Editing a nanobody against a bacterial response regulator domain

The target is a bacterial protein containing a response regulatory domain. Its binding site spans helices, strands and loops, and mixes hydrophobic side chains with charged ones. The binder is a nanobody, whose variable loops are CDR1, CDR2 and CDR3. All structures and binding effects here come from prediction, not from laboratory experiments.

The target sequence is: MYRILIVDDNFENRQLLAEILREIAECDFAANGLEAVNAYNLSIKKNPYNLILLDIEMPGINGLEILKKIRESEKTAGIRLGEGVPIIIVTAYEKRFLEAFNYGCDDYVLKPIDPDILVKKIEQKMRI

The starting nanobody is: QVQLVESGGGSVQAGGSLRLSCAASGYTVIILMMGWFRQAPGKEREGVAALDVSDGTTYYADSVKGRFTVSLDNAKNTVYLQMNSLKPEDTALYYCAALATVLGSRTYGGYVAYWGQGTQVTVSA

Backbone model:
């Protein structure tokens, strides 16, 4: 079973994603940027996440800044460029497509989610 | 399903111009965004330019503003990148990407990123 962090402020979205992934991953949740960065930083010391699903449109926070902070934490921890945790953006907002990759995401999926496509994207990033 | 094919790469001297093309093909493709990314050896991938297919809005990285122009031929599902005043630091493998879906998938609304294989641009000093 993979460890996946789901970052989305909406409880129903987090539950939907966890249900889609229930047979391939144990999911942790973060409802905001503080929770996400804390969860990530704790994970790298003990039991790293294999992948992060990140919604970049959450109230009161720039989701691209969450992505940036995670990548900065990886750099500080000595993780080489391109060897960081896979991060897939899962969002309703297409306008950040270019920026998300500049901030270091690995893939981009629009809501509403196609479960089969999401699972395939995740498996590709985990080299299965 | 969705295939993105880049062309137009090559070698040019600094100050020169190149025009890249990216054709999207596949059965009944619906595209929301098309864009260009580049990666030089040992560097992070960088978004260069993008176009919102619905309203024609364009986006550019600061490093290329005023020099590069993205455009779309709706009839051909082809995006172009006109690159003028090229500099040696523009040397990279240039990738086309699209945020797209294919009609007839099992679930309508599955828009995801698709990537081309890339075309090399080399700018000599």
């Amino acid at each position: 079973m993979y460890r996946i962090l789901i970052v989305d402020d909406n409880f129903e979205n987090r539950q939907l994603l966890a249900e889609i992934l229930r047979e391939i991953a144990e999911c942790d949740f973060a409802a905001n940027g503080l929770e996400a960065v804390n969860a990530y930083n704790l994970s790298i010391k003990k039991n790293p996440y294999n992948l992060i699903l990140l919604d970049i449109e959450m109230p009161g926070i720039n989701g691209l800044e969450i992505l940036k902070k995670i990548r900065e934490s990886e750099k500080t921890a000595g993780i080489r460029l391109g060897e960081g945790v896979p991060i897939i953006i899962v969002t309703a907002y297409e306008k950040r497509f270019l920026e998300a990759f500049n901030y270091g995401c690995d893939d981009y999926v629009l809501k509403p989610i196609d479960p089969d496509i999401l699972v395939k994207k995740i498996e590709q990033k985990m080299r299965i | 399903q969705v295939q993105l094919v880049e062309s137009g790469g090559g070698s040019v001297q600094a100050g020169g111009s190149l025009r890249l093309s990216c054709a999207a093909s596949g059965y009944t493709v619906i595209i929301l965004m098309m864009g260009w990314f580049r990666q030089a050896p040992g560097k992070e991938r960088e978004g260069v330019a993008a176009l919102d297919v619905s309203d024609g809005t364009t986006y550019y990285a600061d490093s290329v503003k005023g020099r590069f122009t993205v455009s779309l031929d709706n009839a051909k599902n082809t995006v172009y990148l006109q690159m003028n005043s090229l500099k040696p630091e523009d040397t990279a493998l240039y990738y086309c990407a699209a945020l797209a879906t294919v009609l007839g998938s099992r679930t309508y609304g599955g828009y995801v990123a698709y990537w081309g294989q890339g075309t090399q641009v080399t700018v000599s000093a």

Residues are numbered sequentially along each chain, not by an antibody scheme.

The first candidate makes two edits in CDR2, A50S and D52H. Binder A50 rests against target L98, while binder D52 forms a salt bridge with target K95 but sits near the like-charged E94. With both edits in place, predicted binding is stronger than for the starting design. S50 still touches L98, and H52 lies against E94 and K95, hydrogen bonding to E94. Relief of charge repulsion is a plausible reason, though the edits are not tested apart. Both carry forward.

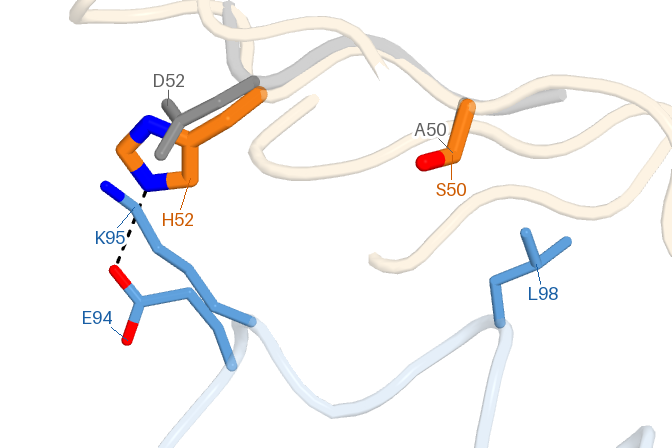
A50S and D52H near target E94, K95 and L98, with old side chains gray, new ones orange and target residues blue. Only one of the repeated predictions is pictured each time, with dashes for its possible hydrogen bonds; the text counts only contacts that most of the models share.

Next comes A113L in CDR3. The alanine touches target F97, and its backbone hydrogen bonds to target Y108 and K121. Edited this way, the binder is expected to bind less strongly than the best design so far. Leucine reaches F97 and F101, but both hydrogen bonds disappear, and binder A97 and L99 lose touch with F97. The extra bulk probably pushes the loop off the target's strand. A113 stays.

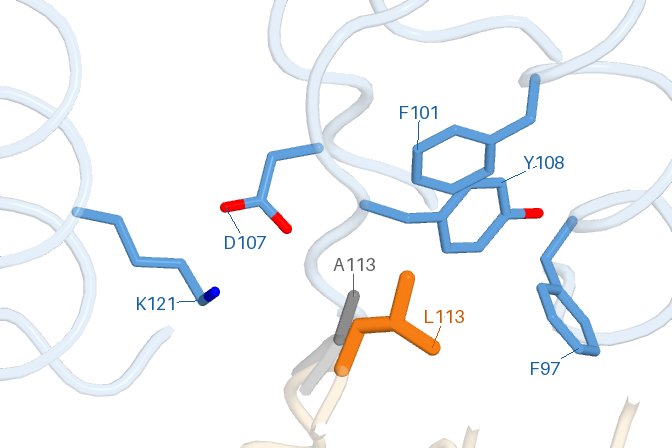
A113L with target F97, F101, D107, Y108 and K121.

S50L replaces the small CDR2 serine that meets target L98. Under this edit, predicted affinity drops sharply. No reliable bound arrangement emerges, so there are no new contacts to read. A hydrophobic neighbor might seem to invite leucine, but the space likely fits only something like alanine or serine. S50 is kept.

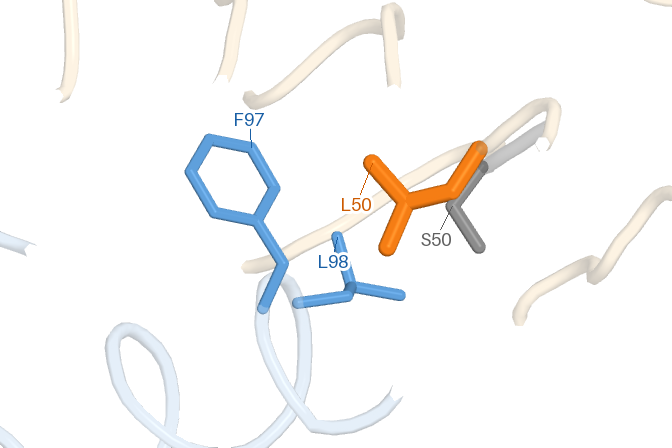
S50L overlaid on the earlier design's pose, beside target F97 and L98.

L99V shortens a CDR3 leucine that touches target E94, F97, Y108 and L110. With valine in place, modelled binding is far weaker than for the best design so far. This candidate cannot be placed on the target with confidence. Valine is also hydrophobic, but it branches closer to the backbone and probably cannot fill the same space. Leucine remains.

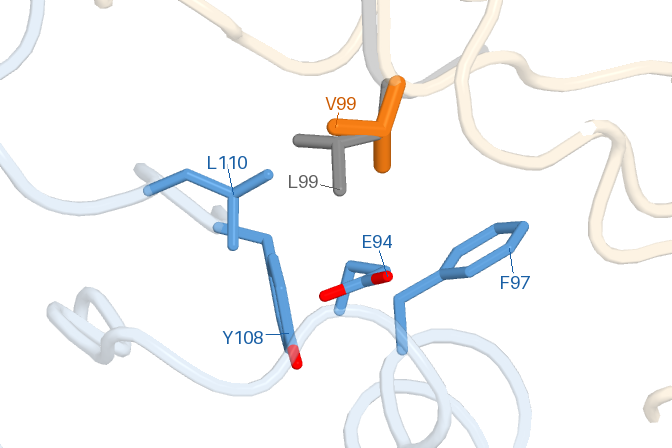
L99V with target E94, F97, Y108 and L110.

Another candidate pairs L32K in CDR1 with S54G in CDR2. Binder L32 lies against target E94, and S54 has no consistent contact. Given these edits, the binder is predicted to bind more strongly. K32 forms a salt bridge with E94 and also touches target L110, while G54 stays off the interface. The new charge pair is the likelier cause, but a contribution from glycine cannot be excluded. Both edits are retained.

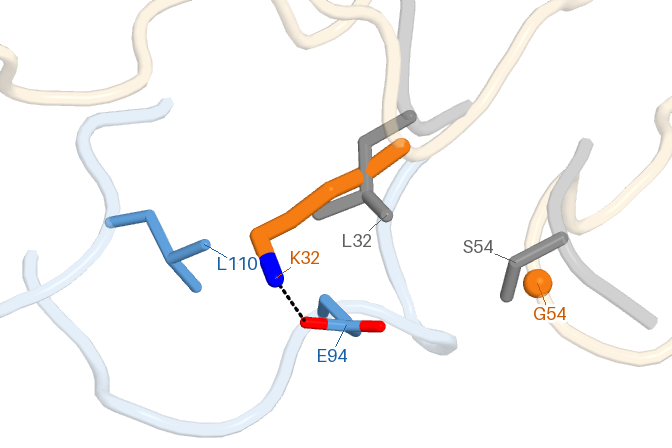
L32K and S54G, shown with target E94 and L110.

V112A trims a CDR3 valine that contacts target V109, I117 and K121. Under this edit, computed affinity goes up. Alanine keeps the K121 contact and makes fewer overall, so the contacts alone do not explain the gain. Perhaps a smaller side chain lets the neighboring backbone settle more comfortably against the target's strand. A112 joins the best design so far.

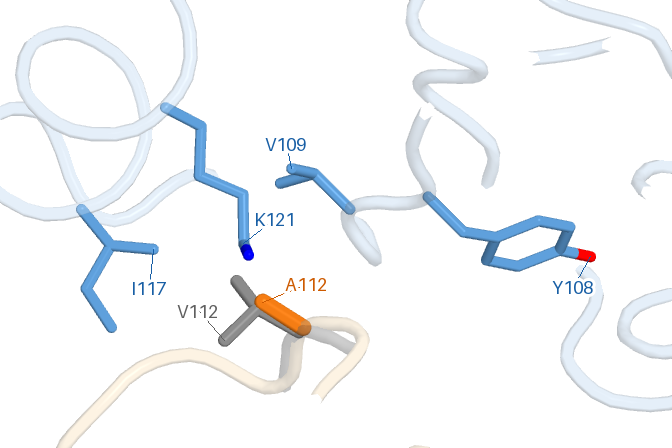
V112A with target Y108, V109, I117 and K121.

A98P and L99T change adjacent CDR3 residues. Binder A98 only grazes target F97, whereas L99 nestles among E94, F97, Y108 and L110. With the pair in place, predicted binding is much weaker. The complex is too uncertain to interpret. Threonine is short and branched like the valine tried earlier, which may be reason enough, though proline could also distort the loop. Neither is adopted.

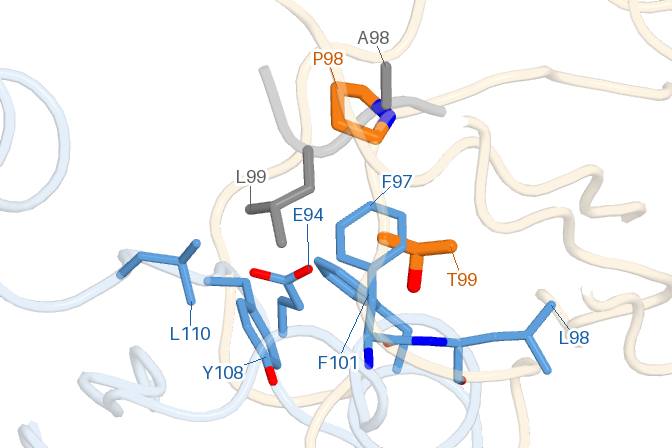
A98P and L99T overlaid on the earlier design's pose, with target E94, F97, L98, F101, Y108 and L110.

K32L and H52D restore two starting residues. Binder K32 has a salt bridge to target E94, and H52 hydrogen bonds to E94 while touching K95. With these reversions, the binder is expected to bind less strongly than the best design so far. D52 regains its salt bridge to K95, but L32 merely brushes E94 and L110. Losing both polar partners of E94 apparently outweighs the recovered bridge, although the blame cannot be divided. K32 and H52 stay.

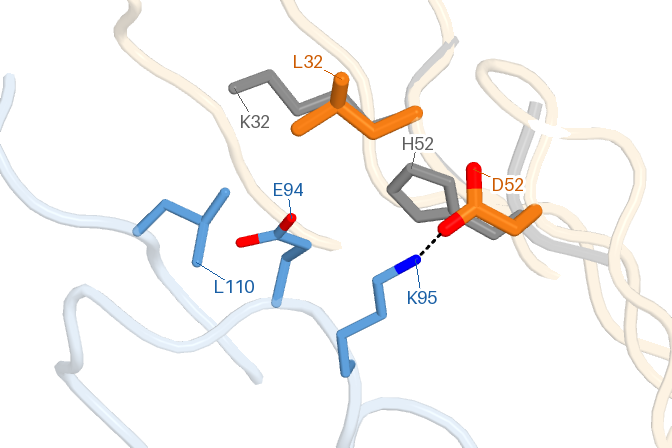
K32L and H52D with target E94, K95 and L110.

Y111P alters a CDR3 tyrosine that rests on target L110 and shares a backbone hydrogen bond with it. Under this edit, predicted affinity falls steeply. Proline keeps both interactions, and although binder H52 no longer presses on E94, the contacts offer little explanation for so large a drop. The aromatic ring may matter for covering L110 or shaping the loop. The edit is dropped.

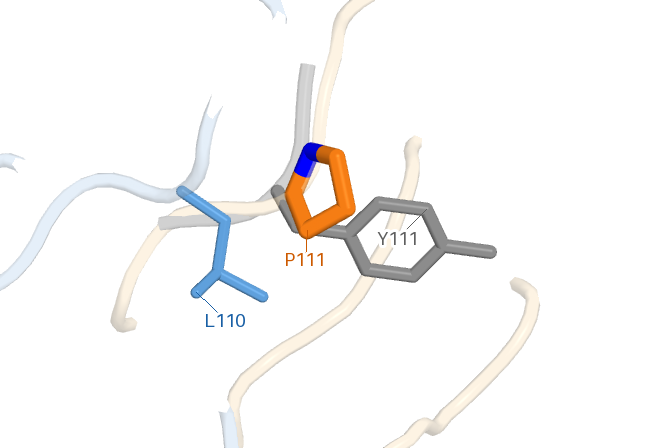
Y111P beside target L110.

The next candidate combines H52E in CDR2 with A97L at the base of CDR3. Binder H52 engages target E94 and K95, and A97 touches target F97. With both in place, computed binding is weaker than for the best design so far. E52 loses the hydrogen bond and puts a negative charge near E94. Binder L97 reaches F97 and F101, but L99 loses contact with target Y108. Repulsion, crowding or both could be responsible, and neither edit is kept.

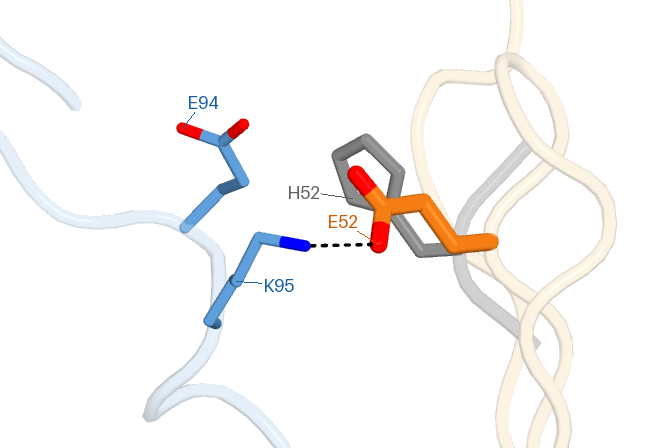
H52E with target E94 and K95.

M33I in CDR1 comes together with Y114I in CDR3. Binder M33 lies on target F97, and Y114 skims target I117. So edited, the binder is predicted to bind about as strongly as before. I33 holds F97 and adds K95, while I114 makes no lasting contact. Elsewhere, binder V102 meets I117 and S105 hydrogen bonds to target D116, without net benefit. Both positions seem tolerant, unless the effects cancel. The best design so far is unchanged.

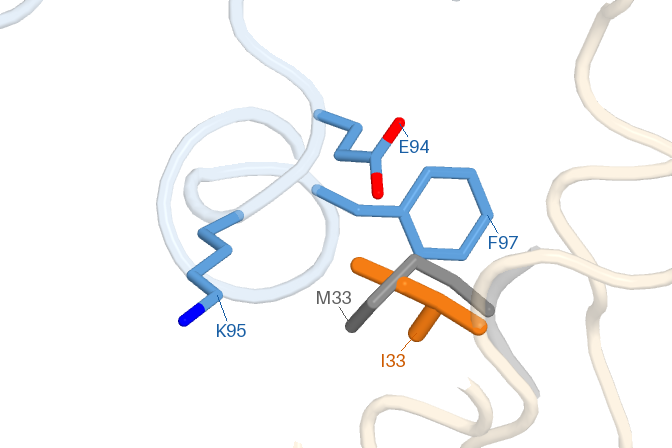
M33I with target E94, K95 and F97.

Y114K changes that same tyrosine alone, with its light touch on target I117. Under this edit, predicted affinity holds steady. Lysine finds no stable partner. Binder V102 again meets I117, M33 picks up K95, and H52 eases off E94. Position 114 probably contributes little, and the tyrosine stays.

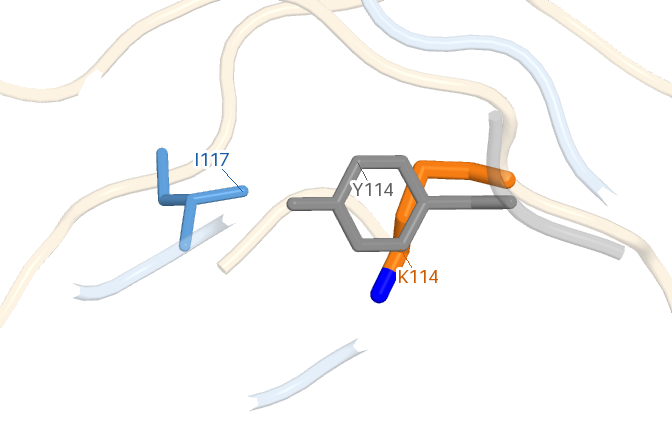
Y114K near target I117.

Y111R returns to the tyrosine that covers target L110 and bonds to its backbone. With arginine in place, modelled binding is far weaker than for the best design so far. Yet R111 preserves both interactions and adds target P112, while framework R45 reaches target F101 and the backbone of C105. H52 eases off E94, but it did so harmlessly with Y114K. The contacts leave the loss unexplained; a flexible, charged chain may simply substitute poorly for a flat ring. The edit is set aside.

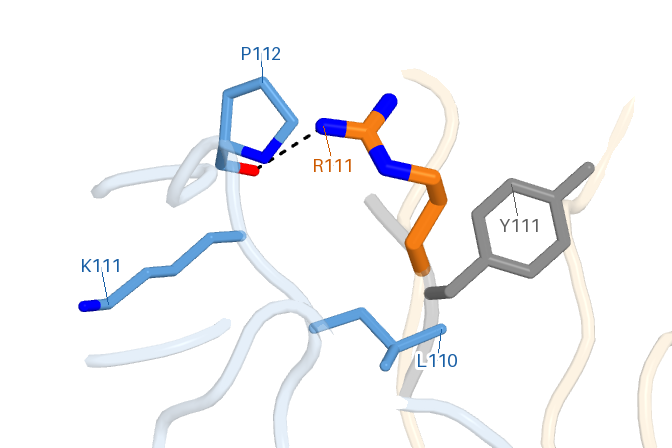
Y111R with target L110, K111 and P112.

Y111F removes only the hydroxyl from this tyrosine on target L110. Carrying this edit, the binder is expected to bind more strongly. Phenylalanine makes the same contacts, so the reason is not evident from them. Taken with proline and arginine, the result suggests that the ring is useful and that this hydrophobic spot prefers it without a polar tip. F111 carries forward.

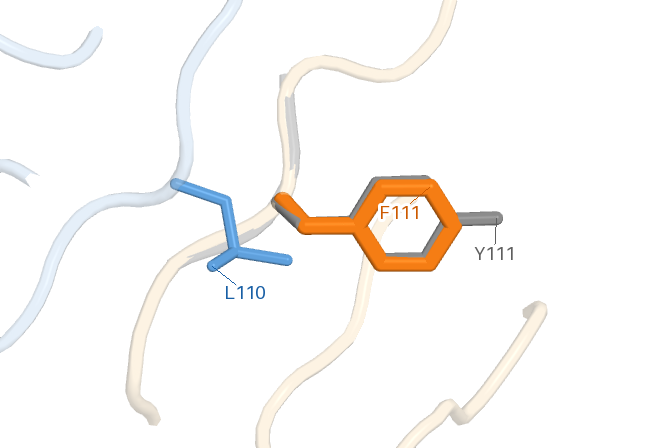
Y111F beside target L110.

I30R in CDR1 and T101S in CDR3 change two residues with no persistent target contact. Under these edits, computed affinity stays about level. Neither new side chain engages the target, which probably explains the indifference, and a new hydrogen bond from the backbone of binder G110 to target D114 brings no evident gain. Neither edit is taken up.

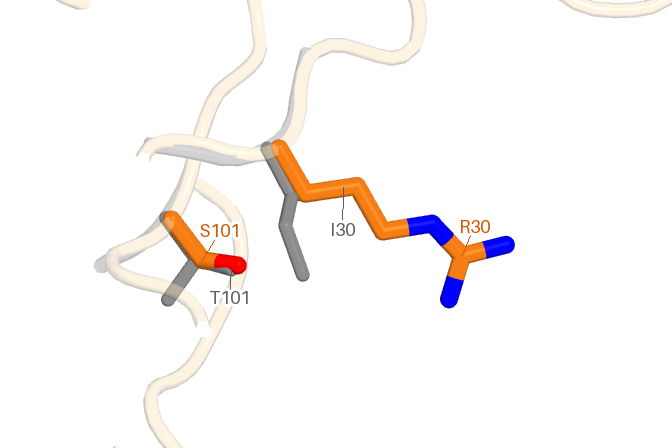
I30R and T101S, with no target residue close enough to draw.

The best design overall carries L32K, A50S, D52H, S54G, Y111F and V112A. It has a confidently modelled interface and is predicted to bind far more strongly than the starting nanobody.

Its sequence is: QVQLVESGGGSVQAGGSLRLSCAASGYTVIIKMMGWFRQAPGKEREGVASLHVGDGTTYYADSVKGRFTVSLDNAKNTVYLQMNSLKPEDTALYYCAALATVLGSRTYGGFAAYWGQGTQVTVSA

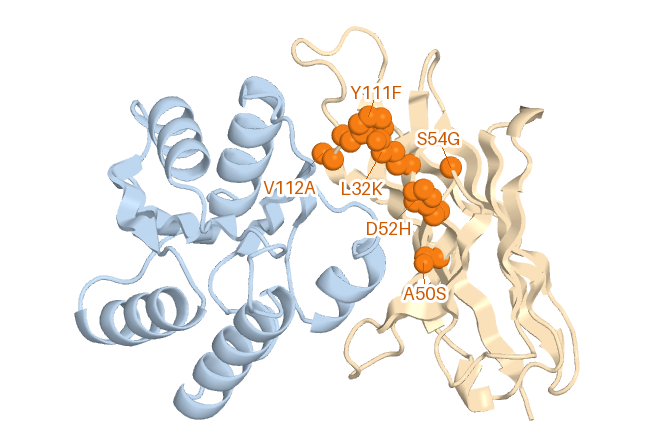
The whole final complex, with the target pale blue, the binder pale orange and side chains that differ from the start as orange spheres.

For this target, the predictions favor a close fit to the hydrophobic surface of F97, L98, F101, Y108 and L110. On the binder, that means leucine at 99, an aromatic ring at 111, preferably phenylalanine, and small residues at 50, 112 and 113, with the backbone at 111 and 113 bonded to the target's strand. Binder M33, A97 and framework F37 and W115 also cover this surface. At its charged edge, the favored arrangement has binder K32 and H52 facing target E94, and binder D55 paired with target K95.

The predictions argue against bulk at binder positions 50 and 113, short branched residues at 99, and proline or arginine at 111. They also caution against an acid at 52 or leucine at 97, though these were tested only alongside other edits. Positions 30, 101 and 114 appear to offer little, and added contacts alone are a poor guide to predicted binding.